# Fitting a minibinder to EngB

The binder covers a surface of the probable GTP-binding protein EngB from Sulfobacillus that is built mostly from loops. Arginines and lysines are plentiful there, mixed with small polar residues and a few aromatic and acidic side chains.

Target sequence: MAHHTKTGGSRGGLVASALSFEEMPTNGWTEVAFMGRSNAGKSSLINALLGARVAHVSNTPGRTQRMNFFAMVQWYLVDLPGFGYAKVSKSDRVRFGQAVEQYLTQRQPLVAGVLIQDARRDPQEEEHMVVDWANSRNILLVVVASKIDRMNRTEQQERQSVLDAQYGRRVLLVSNRTGEGVPAVREAIKGLGLLL

Starting minibinder, 83 residues: MKSLEEEIIEKASKIPHELLEFESKKGKKYLAELDEDDKGKPYLDVQDKKTGDYIEIEVKNPGNLTKEELESIKKKIREFKNE

Folding the sequences together gives this model.
């Protein structure tokens, strides 16, 4: 007797880890890129959205520019490498790695971005570059203000007001630890016609 | 008297996952937190409270720093402060 499962296969499975377009999927599925500093909680948010601890444990310690593609329902969640350390000097120019920059500027199936920002901190040059990218490509950018569990309600409201102004859009407050706000991120993705 | 750098490292290590405030002798204020990245690796964040600039420093053994690691972290904080 054939056994049928609801999933038919693992949703959220890693299907590509790319440094170049040649390594990326070619079936034309829509892509949403997840971006943020390496310690802003991007991987935790992705895991919360997928409902499982998927292959984010590819813990190669090197400074790879690999972009990880997770297969969703006919779209890809694309986990970009986290931004590096904050600059020590204000004169230093910030740049993405070449592969990430090419992806962001040239990848046709890429239709939206999710930027994770620690709610207690202000955007730096890397976050501003993401905003500039989204504006230049006329791409929806969802900004997630993470780690709100580290603040009380009054502080959260104050930080949201500041970040809303800095980003020029409503940021979504999220705690990956408690799950607060994760449904709002799901709804934003659903608003693109994309199923989690 | 412990340097500001040593105070930051010591207090953040004792109270991880909490954003702590420090003040230098020149009156500049800093925020610091010992936290873990997405892969569970400990790091120390130090942020200039006024400008929002910050540095993230890997900490291999937060409760058991070698002399070499301690001095390396102190140097990075000192350079970040630029005082």
């Amino acid at each position: 007797m054939a056994h049928h499962t609801k999933t038919g296969g693992s949703r959220g499975g890693l299907v590509a880890s790319a440094l170049s377009f040649e390594e990326m999927p070619t079936n034309g599925w829509t892509e949403v890129a997840f971006m943020g500093r390496s310690n802003a909680g991007k991987s935790s948010l992705i895991n919360a959205l997928l409902g499982a601890r998927v292959a984010h444990v590819s813990n190669t310690p090197g400074r790879t520019q690999r972009m990880n593609f997770f297969a969703m329902v006919q779209w890809y969640l694309v986990d970009l490498p986290g931004f590096g350390y904050a600059k020590v000097s204000k004169s230093d120019r910030v740049r993405f790695g070449q592969a990430v920059e090419q992806y962001l500027t040239q990848r046709q199936p890429l239709v939206a971005g999710v930027l994770i920002q620690d709610a207690r901190r202000d955007p730096q040059e890397e976050e501003h570059m993401v905003v500039d990218w989204a504006n230049s490509r006329n791409i929806l950018l969802v900004v997630v203000a993470s780690k709100i569990d580290r603040m009380n309600r009054t502080e959260q409201q104050e930080r949201q007001s500041v970040l809303d102004a800095q980003y020029g859009r409503r940021v979504l407050l999220v705690s990956n630890r408690t799950g607060e706000g994760v449904p709002a991120v799901r709804e934003a993705i659903k608003g693109l016609g994309l199923l989690l | 008297m412990k340097s500001l750098e040593e105070e930051i490292i010591e207090k953040a290590s004792k109270i991880p996952h909490e954003l702590l405030e420090f003040e230098s002798k020149k009156g500049k204020k800093y925020l610091a937190e010992l936290d873990e990245d997405d892969k569970g690796k400990p790091y120390l964040d130090v942020q200039d409270k006024k400008t929002g600039d910050y540095i993230e420093i890997e900490v291999k053994n937060p409760g058991n720093l070698t002399k070499e690691e301690l001095e390396s972290i102190k140097k990075k904080i000192r350079e970040f402060k630029n005082e």

Every structure and binding effect described here comes from computation, not measurement. Each round mutates the parent, meaning the best binder so far.

## Round 1

What does p.Asp37Glu/p.Tyr54Val/p.Phe80Ile do to the starting design?

Prediction: The combination is favored by the calculation and becomes the parent. The starting design cannot be placed reliably on the target, but this variant can. Its loop residue Glu37 forms a salt bridge with target Arg150 and hydrogen bonds with Ser44 and Asn176, though it lies near acidic Asp149. Val54, in binder strand 4, rests against target Arg37 and Asn39 and pairs backbones with Gly84 and Ala86. Ile80, in binder helix 2, only grazes target Val88. No single mutation can be credited.

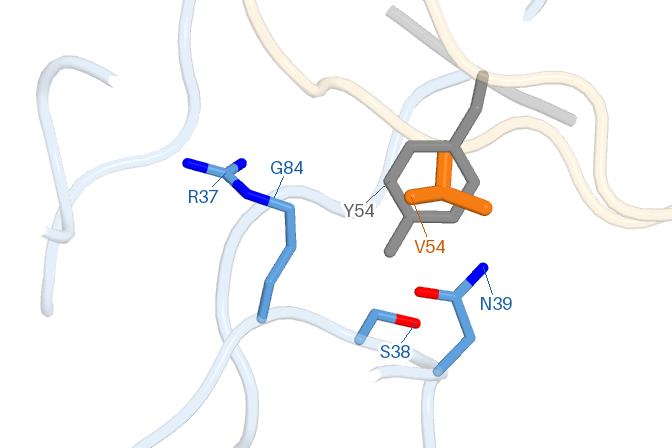
Close-up of p.Tyr54Val with the old binder laid onto the new pose, showing the old side chain in gray, the new one in orange, and target Arg37, Ser38, Asn39 and Gly84 in blue. Throughout, dashed lines are the polar contacts of just the one model drawn; the text goes by what most predictions agree on, which may be fewer bonds.

## Round 2

How does the loop mutation p.Thr51Glu fare?

Prediction: The variant is expected to be a weaker binder and is dropped. Thr51 lightly brushes target Arg37, Arg93, Gln124 and Glu126, whereas glutamate leaves the binder's placement uncertain. A longer, charged side chain may fit poorly here.

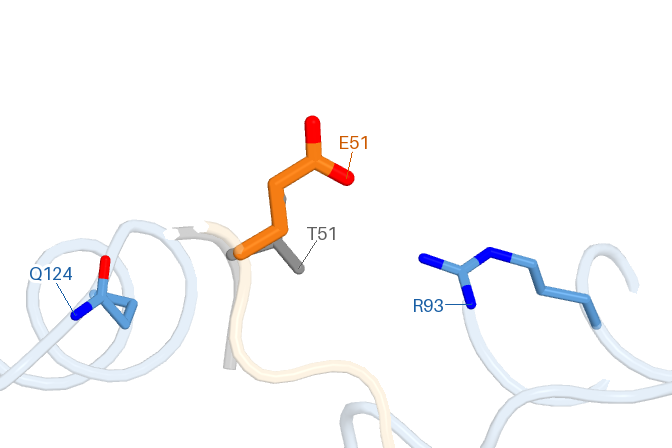
The p.Thr51Glu site beside target Arg93 and Gln124.

## Round 3

What follows from p.Glu83Asn, at the binder's C-terminus?

Prediction: It is predicted to be advantageous and is carried forward. Both side chains make only marginal contact with target Val88, and binder Glu33 loses a salt bridge to target Arg121. The contacts do not explain the gain.

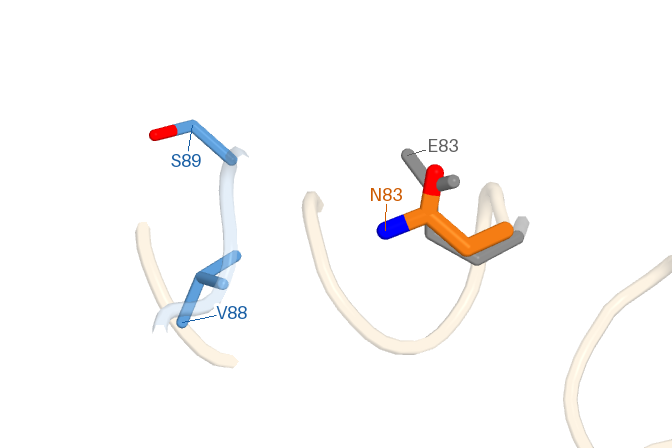
The p.Glu83Asn site beside target Val88 and Ser89.

## Round 4

What is the effect of p.Glu33Ala in strand 2?

Prediction: It is predicted to destabilize the complex, so Glu33 stays. Alanine gives up salt bridges with target Arg120 and Arg150 and scarcely reaches the latter. The binder also shifts, trading several packing contacts. These arginines probably need an acidic partner.

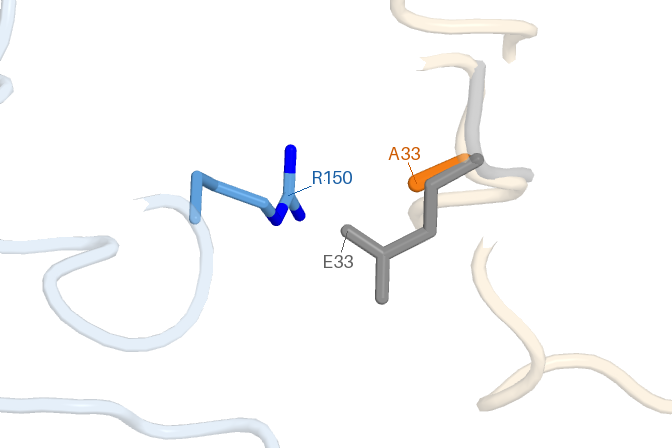
Target Arg150 and p.Glu33Ala, with the old binder laid onto the new pose.

## Round 5

What happens with p.Val54Tyr, which returns this position to its starting residue?

Prediction: The variant is expected to be a far stronger binder and becomes the parent. Tyrosine keeps valine's backbone pairing and its contacts with target Arg37 and Asn39. It adds packing against Ser38, Gly84 and Tyr85, plus a hydrogen bond to Ser38. Elsewhere, binder Leu19 and Glu33 engage target Arg121, and binder Asp45 hydrogen-bonds to target Asn39, although a few other contacts lapse.

The large ring seems to fill the space between two target loops. By inference, the gain in round 1 comes from one or both of the other mutations.

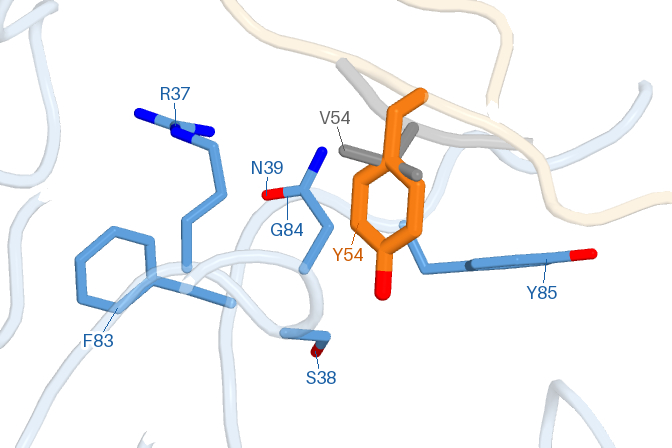
The p.Val54Tyr site among target Arg37, Ser38, Asn39, Phe83, Gly84 and Tyr85.

## Round 6

How does p.Asp35Gln/p.Lys41Tyr/p.Asp45His compare with the parent?

Prediction: It is strongly disfavored by the calculation and is set aside. In strand 2, Gln35 replaces salt bridges to target Lys147 and Arg150 with a hydrogen bond to Lys147. In strand 3, His45 holds on to target Asn39 but loses the salt bridge to Arg121. The binder's new loop residue Tyr41 leans against target Asn59. Removing two acids from a basic surface is a likely cause, though the effects are not separated.

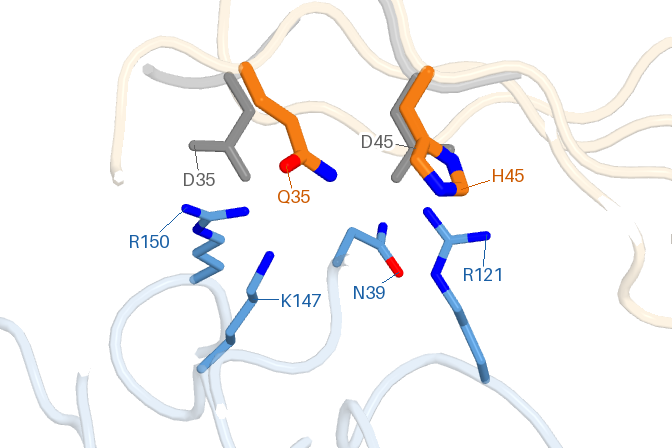
The p.Asp35Gln/p.Asp45His sites with target Asn39, Arg121, Lys147 and Arg150.

## Round 7

What does the loop mutation p.His17Gly do?

Prediction: It is predicted to be damaging, and His17 is retained. Histidine lies against target Arg150, while glycine hardly meets Arg120 or Arg150. Lost packing and a more flexible loop could both contribute.

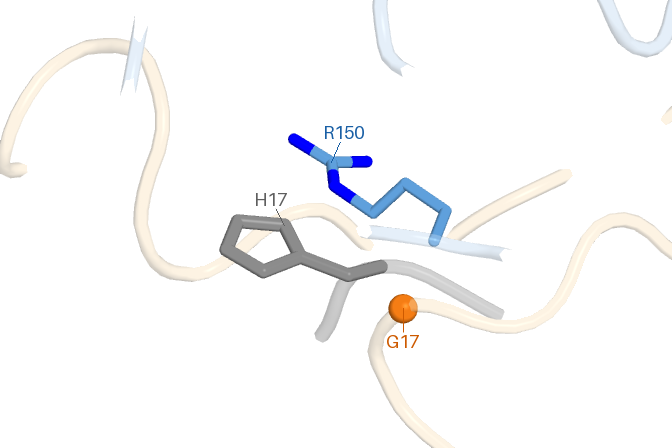
The p.His17Gly site beside target Arg150.

## Round 8

What comes of p.Leu19Asp/p.Asp53Glu/p.Ile55Trp?

Prediction: A much weaker binder is expected, so the parent stands. In the parent, Leu19 of strand 1 sits against target Arg120 and Arg121. In strand 4, Asp53 forms a salt bridge with target Arg93, and Ile55 contacts target Tyr85. The variant has no dependable placement. Lost nonpolar contact or added bulk might be responsible, but no mutation can be singled out.

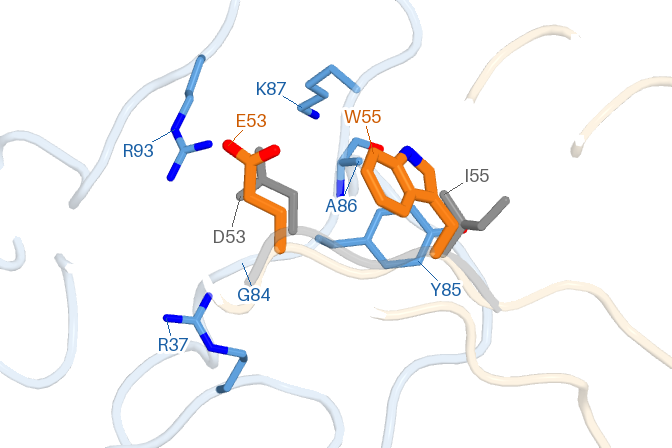
The p.Asp53Glu/p.Ile55Trp sites near target Tyr85, Ala86 and Arg93, with the variant laid onto the parent's pose.

## Round 9

How does the complex respond to p.Glu56Met in strand 4?

Prediction: The mutation is predicted to be tolerated, with no clear gain, and is not kept. Packing moves from target Tyr85 to Asn39, and binder Tyr54 gains a hydrogen bond to the backbone of target Ser38. A charge at this position appears dispensable.

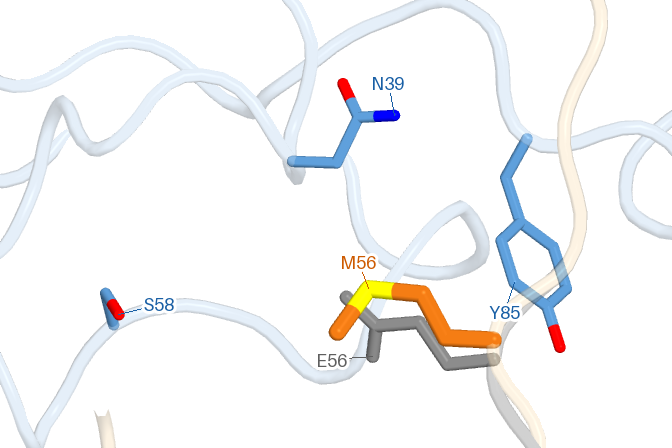
The p.Glu56Met site with target Asn39, Ser58 and Tyr85.

## Round 10

And p.Asp53Leu, on the same strand?

Prediction: The calculation is about neutral, and the parent is unchanged. Aspartate pairs with target Arg93 but also sits near the like charge of Glu126. Leucine gives up both and nestles against target Gly84, so gains and losses may cancel.

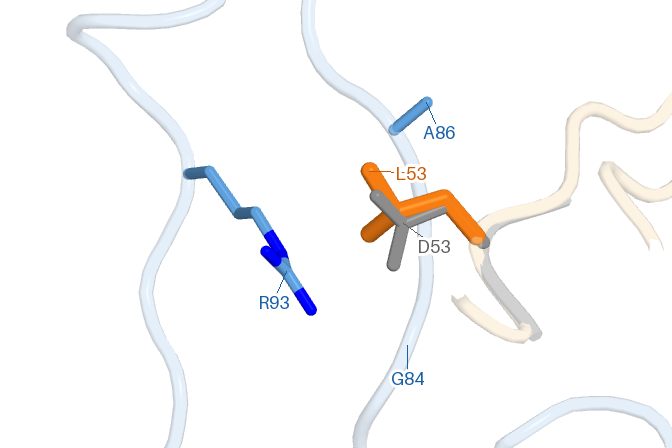
The p.Asp53Leu site with target Gly84, Ala86 and Arg93.

## Round 11

What is the outcome of p.Tyr54Ile?

Prediction: It is predicted to destabilize the complex greatly, so Tyr54 remains. Isoleucine preserves the backbone pairing and still contacts target Arg37, Ser38 and Asn39, but loses the Ser38 hydrogen bond and the packing against Gly84 and Tyr85. Binder Leu19 and Asp45 also lose interactions with target Arg121, while binder Glu37 and Ile55 gain contacts. As with valine, a branched aliphatic side chain seems unable to stand in for the ring.

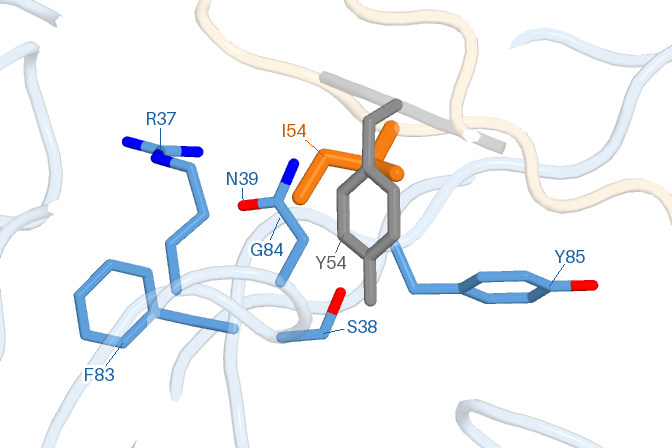
The p.Tyr54Ile site among target Arg37, Ser38, Asn39, Gly84 and Tyr85.

## Round 12

How do the loop mutations p.His17Tyr/p.Asp38Ala/p.Leu65Tyr fare together?

Prediction: They are predicted to be very damaging and are discarded. Tyr17 contacts target Arg150 as histidine does, Ala38 loses a hydrogen bond to target Ser44, and binder position 65 makes no lasting contact either way. Binder Glu37 also comes close to acidic target Asp149. The lost bond and this repulsion may matter, but the cause is not isolated.

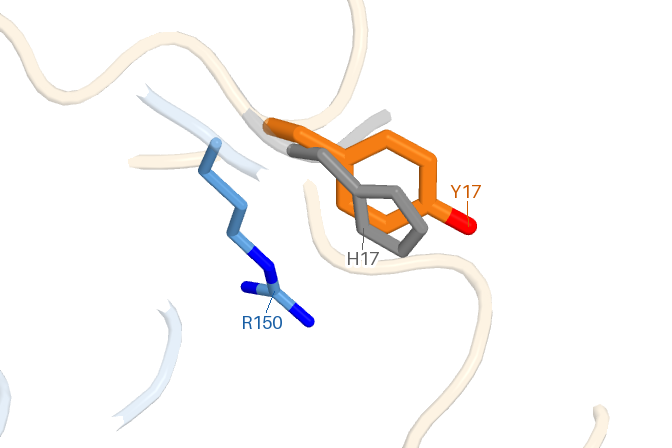
The p.His17Tyr site beside target Arg150.

## Round 13

What does p.Asp35Ala do?

Prediction: The variant is expected to bind more weakly, and Asp35 is kept. Salt bridges to target Lys147 and Arg150 disappear, and a new hydrogen bond from binder His17 to Arg150 apparently cannot compensate. This single mutation supports the charge argument of round 6.

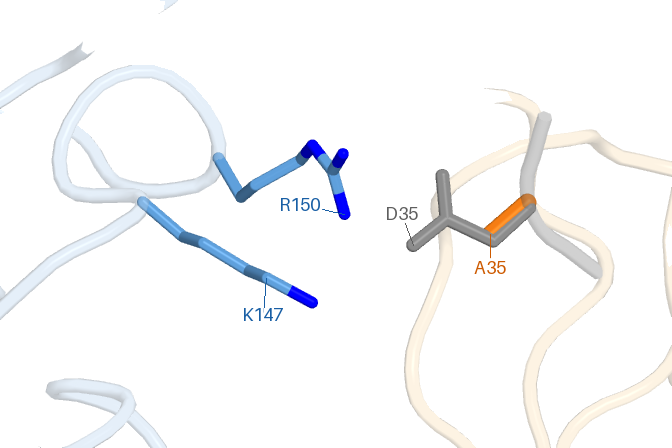
The p.Asp35Ala site with target Lys147 and Arg150.

## Round 14

What follows from p.Asn83Gln?

Prediction: Binding is predicted to be about the same, so Asn83 stays. In the current parent, asparagine hydrogen-bonds to the backbone of target Lys87. Glutamine does likewise and adds a bond from its own backbone to target Lys90. Either amide seems to serve.

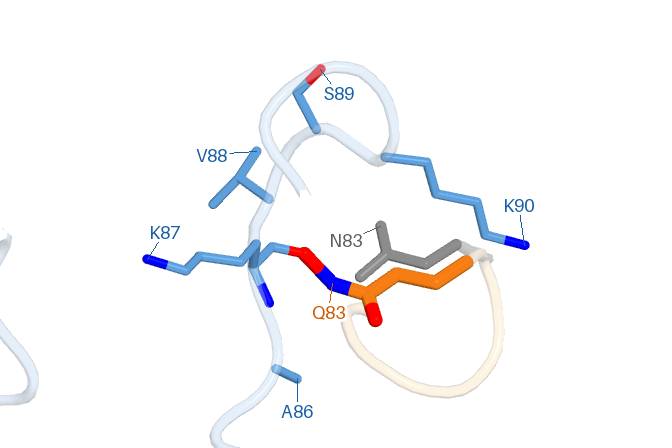
The p.Asn83Gln site along target Ala86 to Lys90.

## Round 15

How does p.Leu19Phe compare with the parent?

Prediction: It is disfavored by the calculation and is not adopted. Phenylalanine, like leucine, lies against target Arg120 and Arg121, but binder Glu33 and Asp45 both lose their salt bridges to Arg121. The backbone of binder Lys49 switches from target Gln124 to Arg121. The larger ring may nudge that arginine away from its acidic partners.

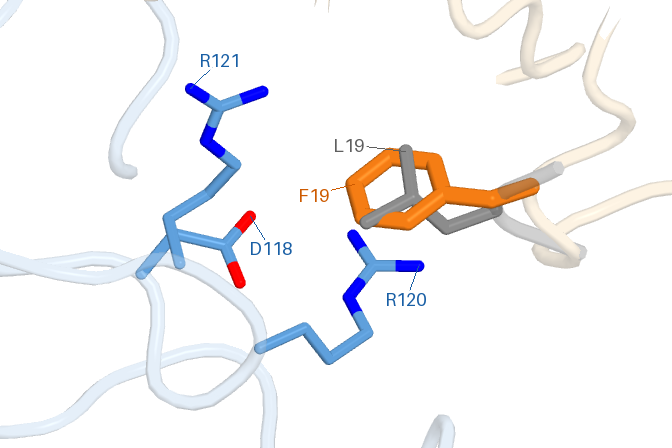
The p.Leu19Phe site with target Asp118, Arg120 and Arg121.

## Round 16

What happens with p.Leu19Gln/p.Asp35His/p.Asp53Glu?

Prediction: Severe destabilization is predicted, and the parent stands. The variant cannot be positioned with confidence, so its contacts are unknown. It alters both the leucine against target Arg120 and Arg121 and the acid facing Lys147 and Arg150. Either change could hurt, as could lengthening the acid near target Arg93 and Glu126.

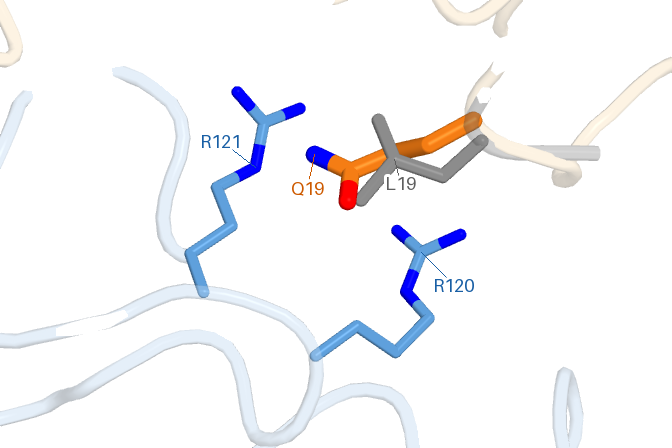
The p.Leu19Gln site near target Arg120 and Arg121, with the variant laid onto the parent's pose.

## Round 17

What is the effect of p.Lys39Glu/p.Asp45Gln/p.Gln47Trp?

Prediction: The variant is expected to be a far weaker binder and is dropped. The parent's loop residue Lys39 only skims target Val57, Ser58 and Asn59. In strand 3, Asp45 engages target Asn39 and Arg121, while Gln47 lies against and hydrogen-bonds to that same arginine. No reliable arrangement emerges for the variant. Disturbing the partners of Arg121 is a plausible but unproven reason.

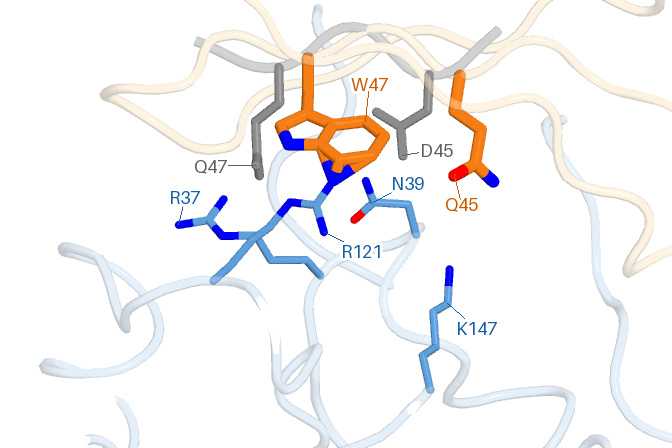
The p.Asp45Gln/p.Gln47Trp sites with target Arg37, Asn39, Arg121 and Lys147.

## The best design

The design from round 5 ranks highest and is predicted to bind far better than the start, from which it differs by p.Asp37Glu/p.Phe80Ile/p.Glu83Asn.

Final sequence: MKSLEEEIIEKASKIPHELLEFESKKGKKYLAELDEEDKGKPYLDVQDKKTGDYIEIEVKNPGNLTKEELESIKKKIREIKNN

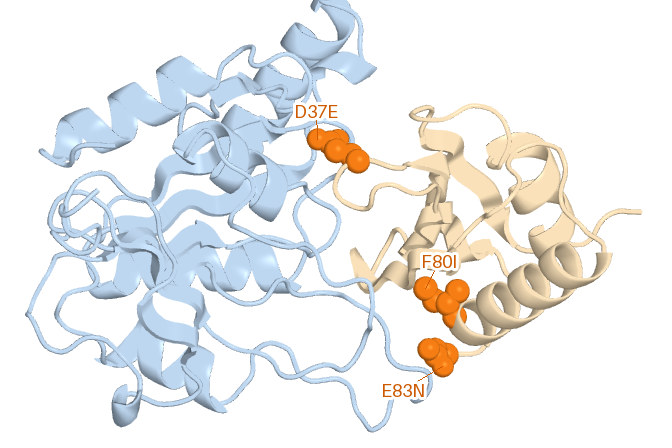
The whole final complex, with the target in pale blue, the binder in pale orange, and the side chains that differ from the start as orange spheres.

## What this target wants

The predictions favor a binder strand that pairs with the backbone of target Gly84 and Ala86 and carries tyrosine at position 54, spanning two target loops. Valine and isoleucine there do far worse.

They also favor acids at binder positions 33 and 35, facing target Arg120, Arg121, Lys147 and Arg150. For packing against those arginines, leucine is preferred to phenylalanine at binder position 19, and histidine to glycine at 17. Binder Glu37, Asp38, Asp45 and Gln47 add polar contacts, though none is tested alone. At position 83 an amide is favored over glutamate, while positions 53 and 56 tolerate leucine and methionine, respectively.

On these predictions, avoid removing the acids that face the basic cluster, trading Tyr54 for a smaller aliphatic residue, crowding target Arg121, or placing glutamate at binder position 51.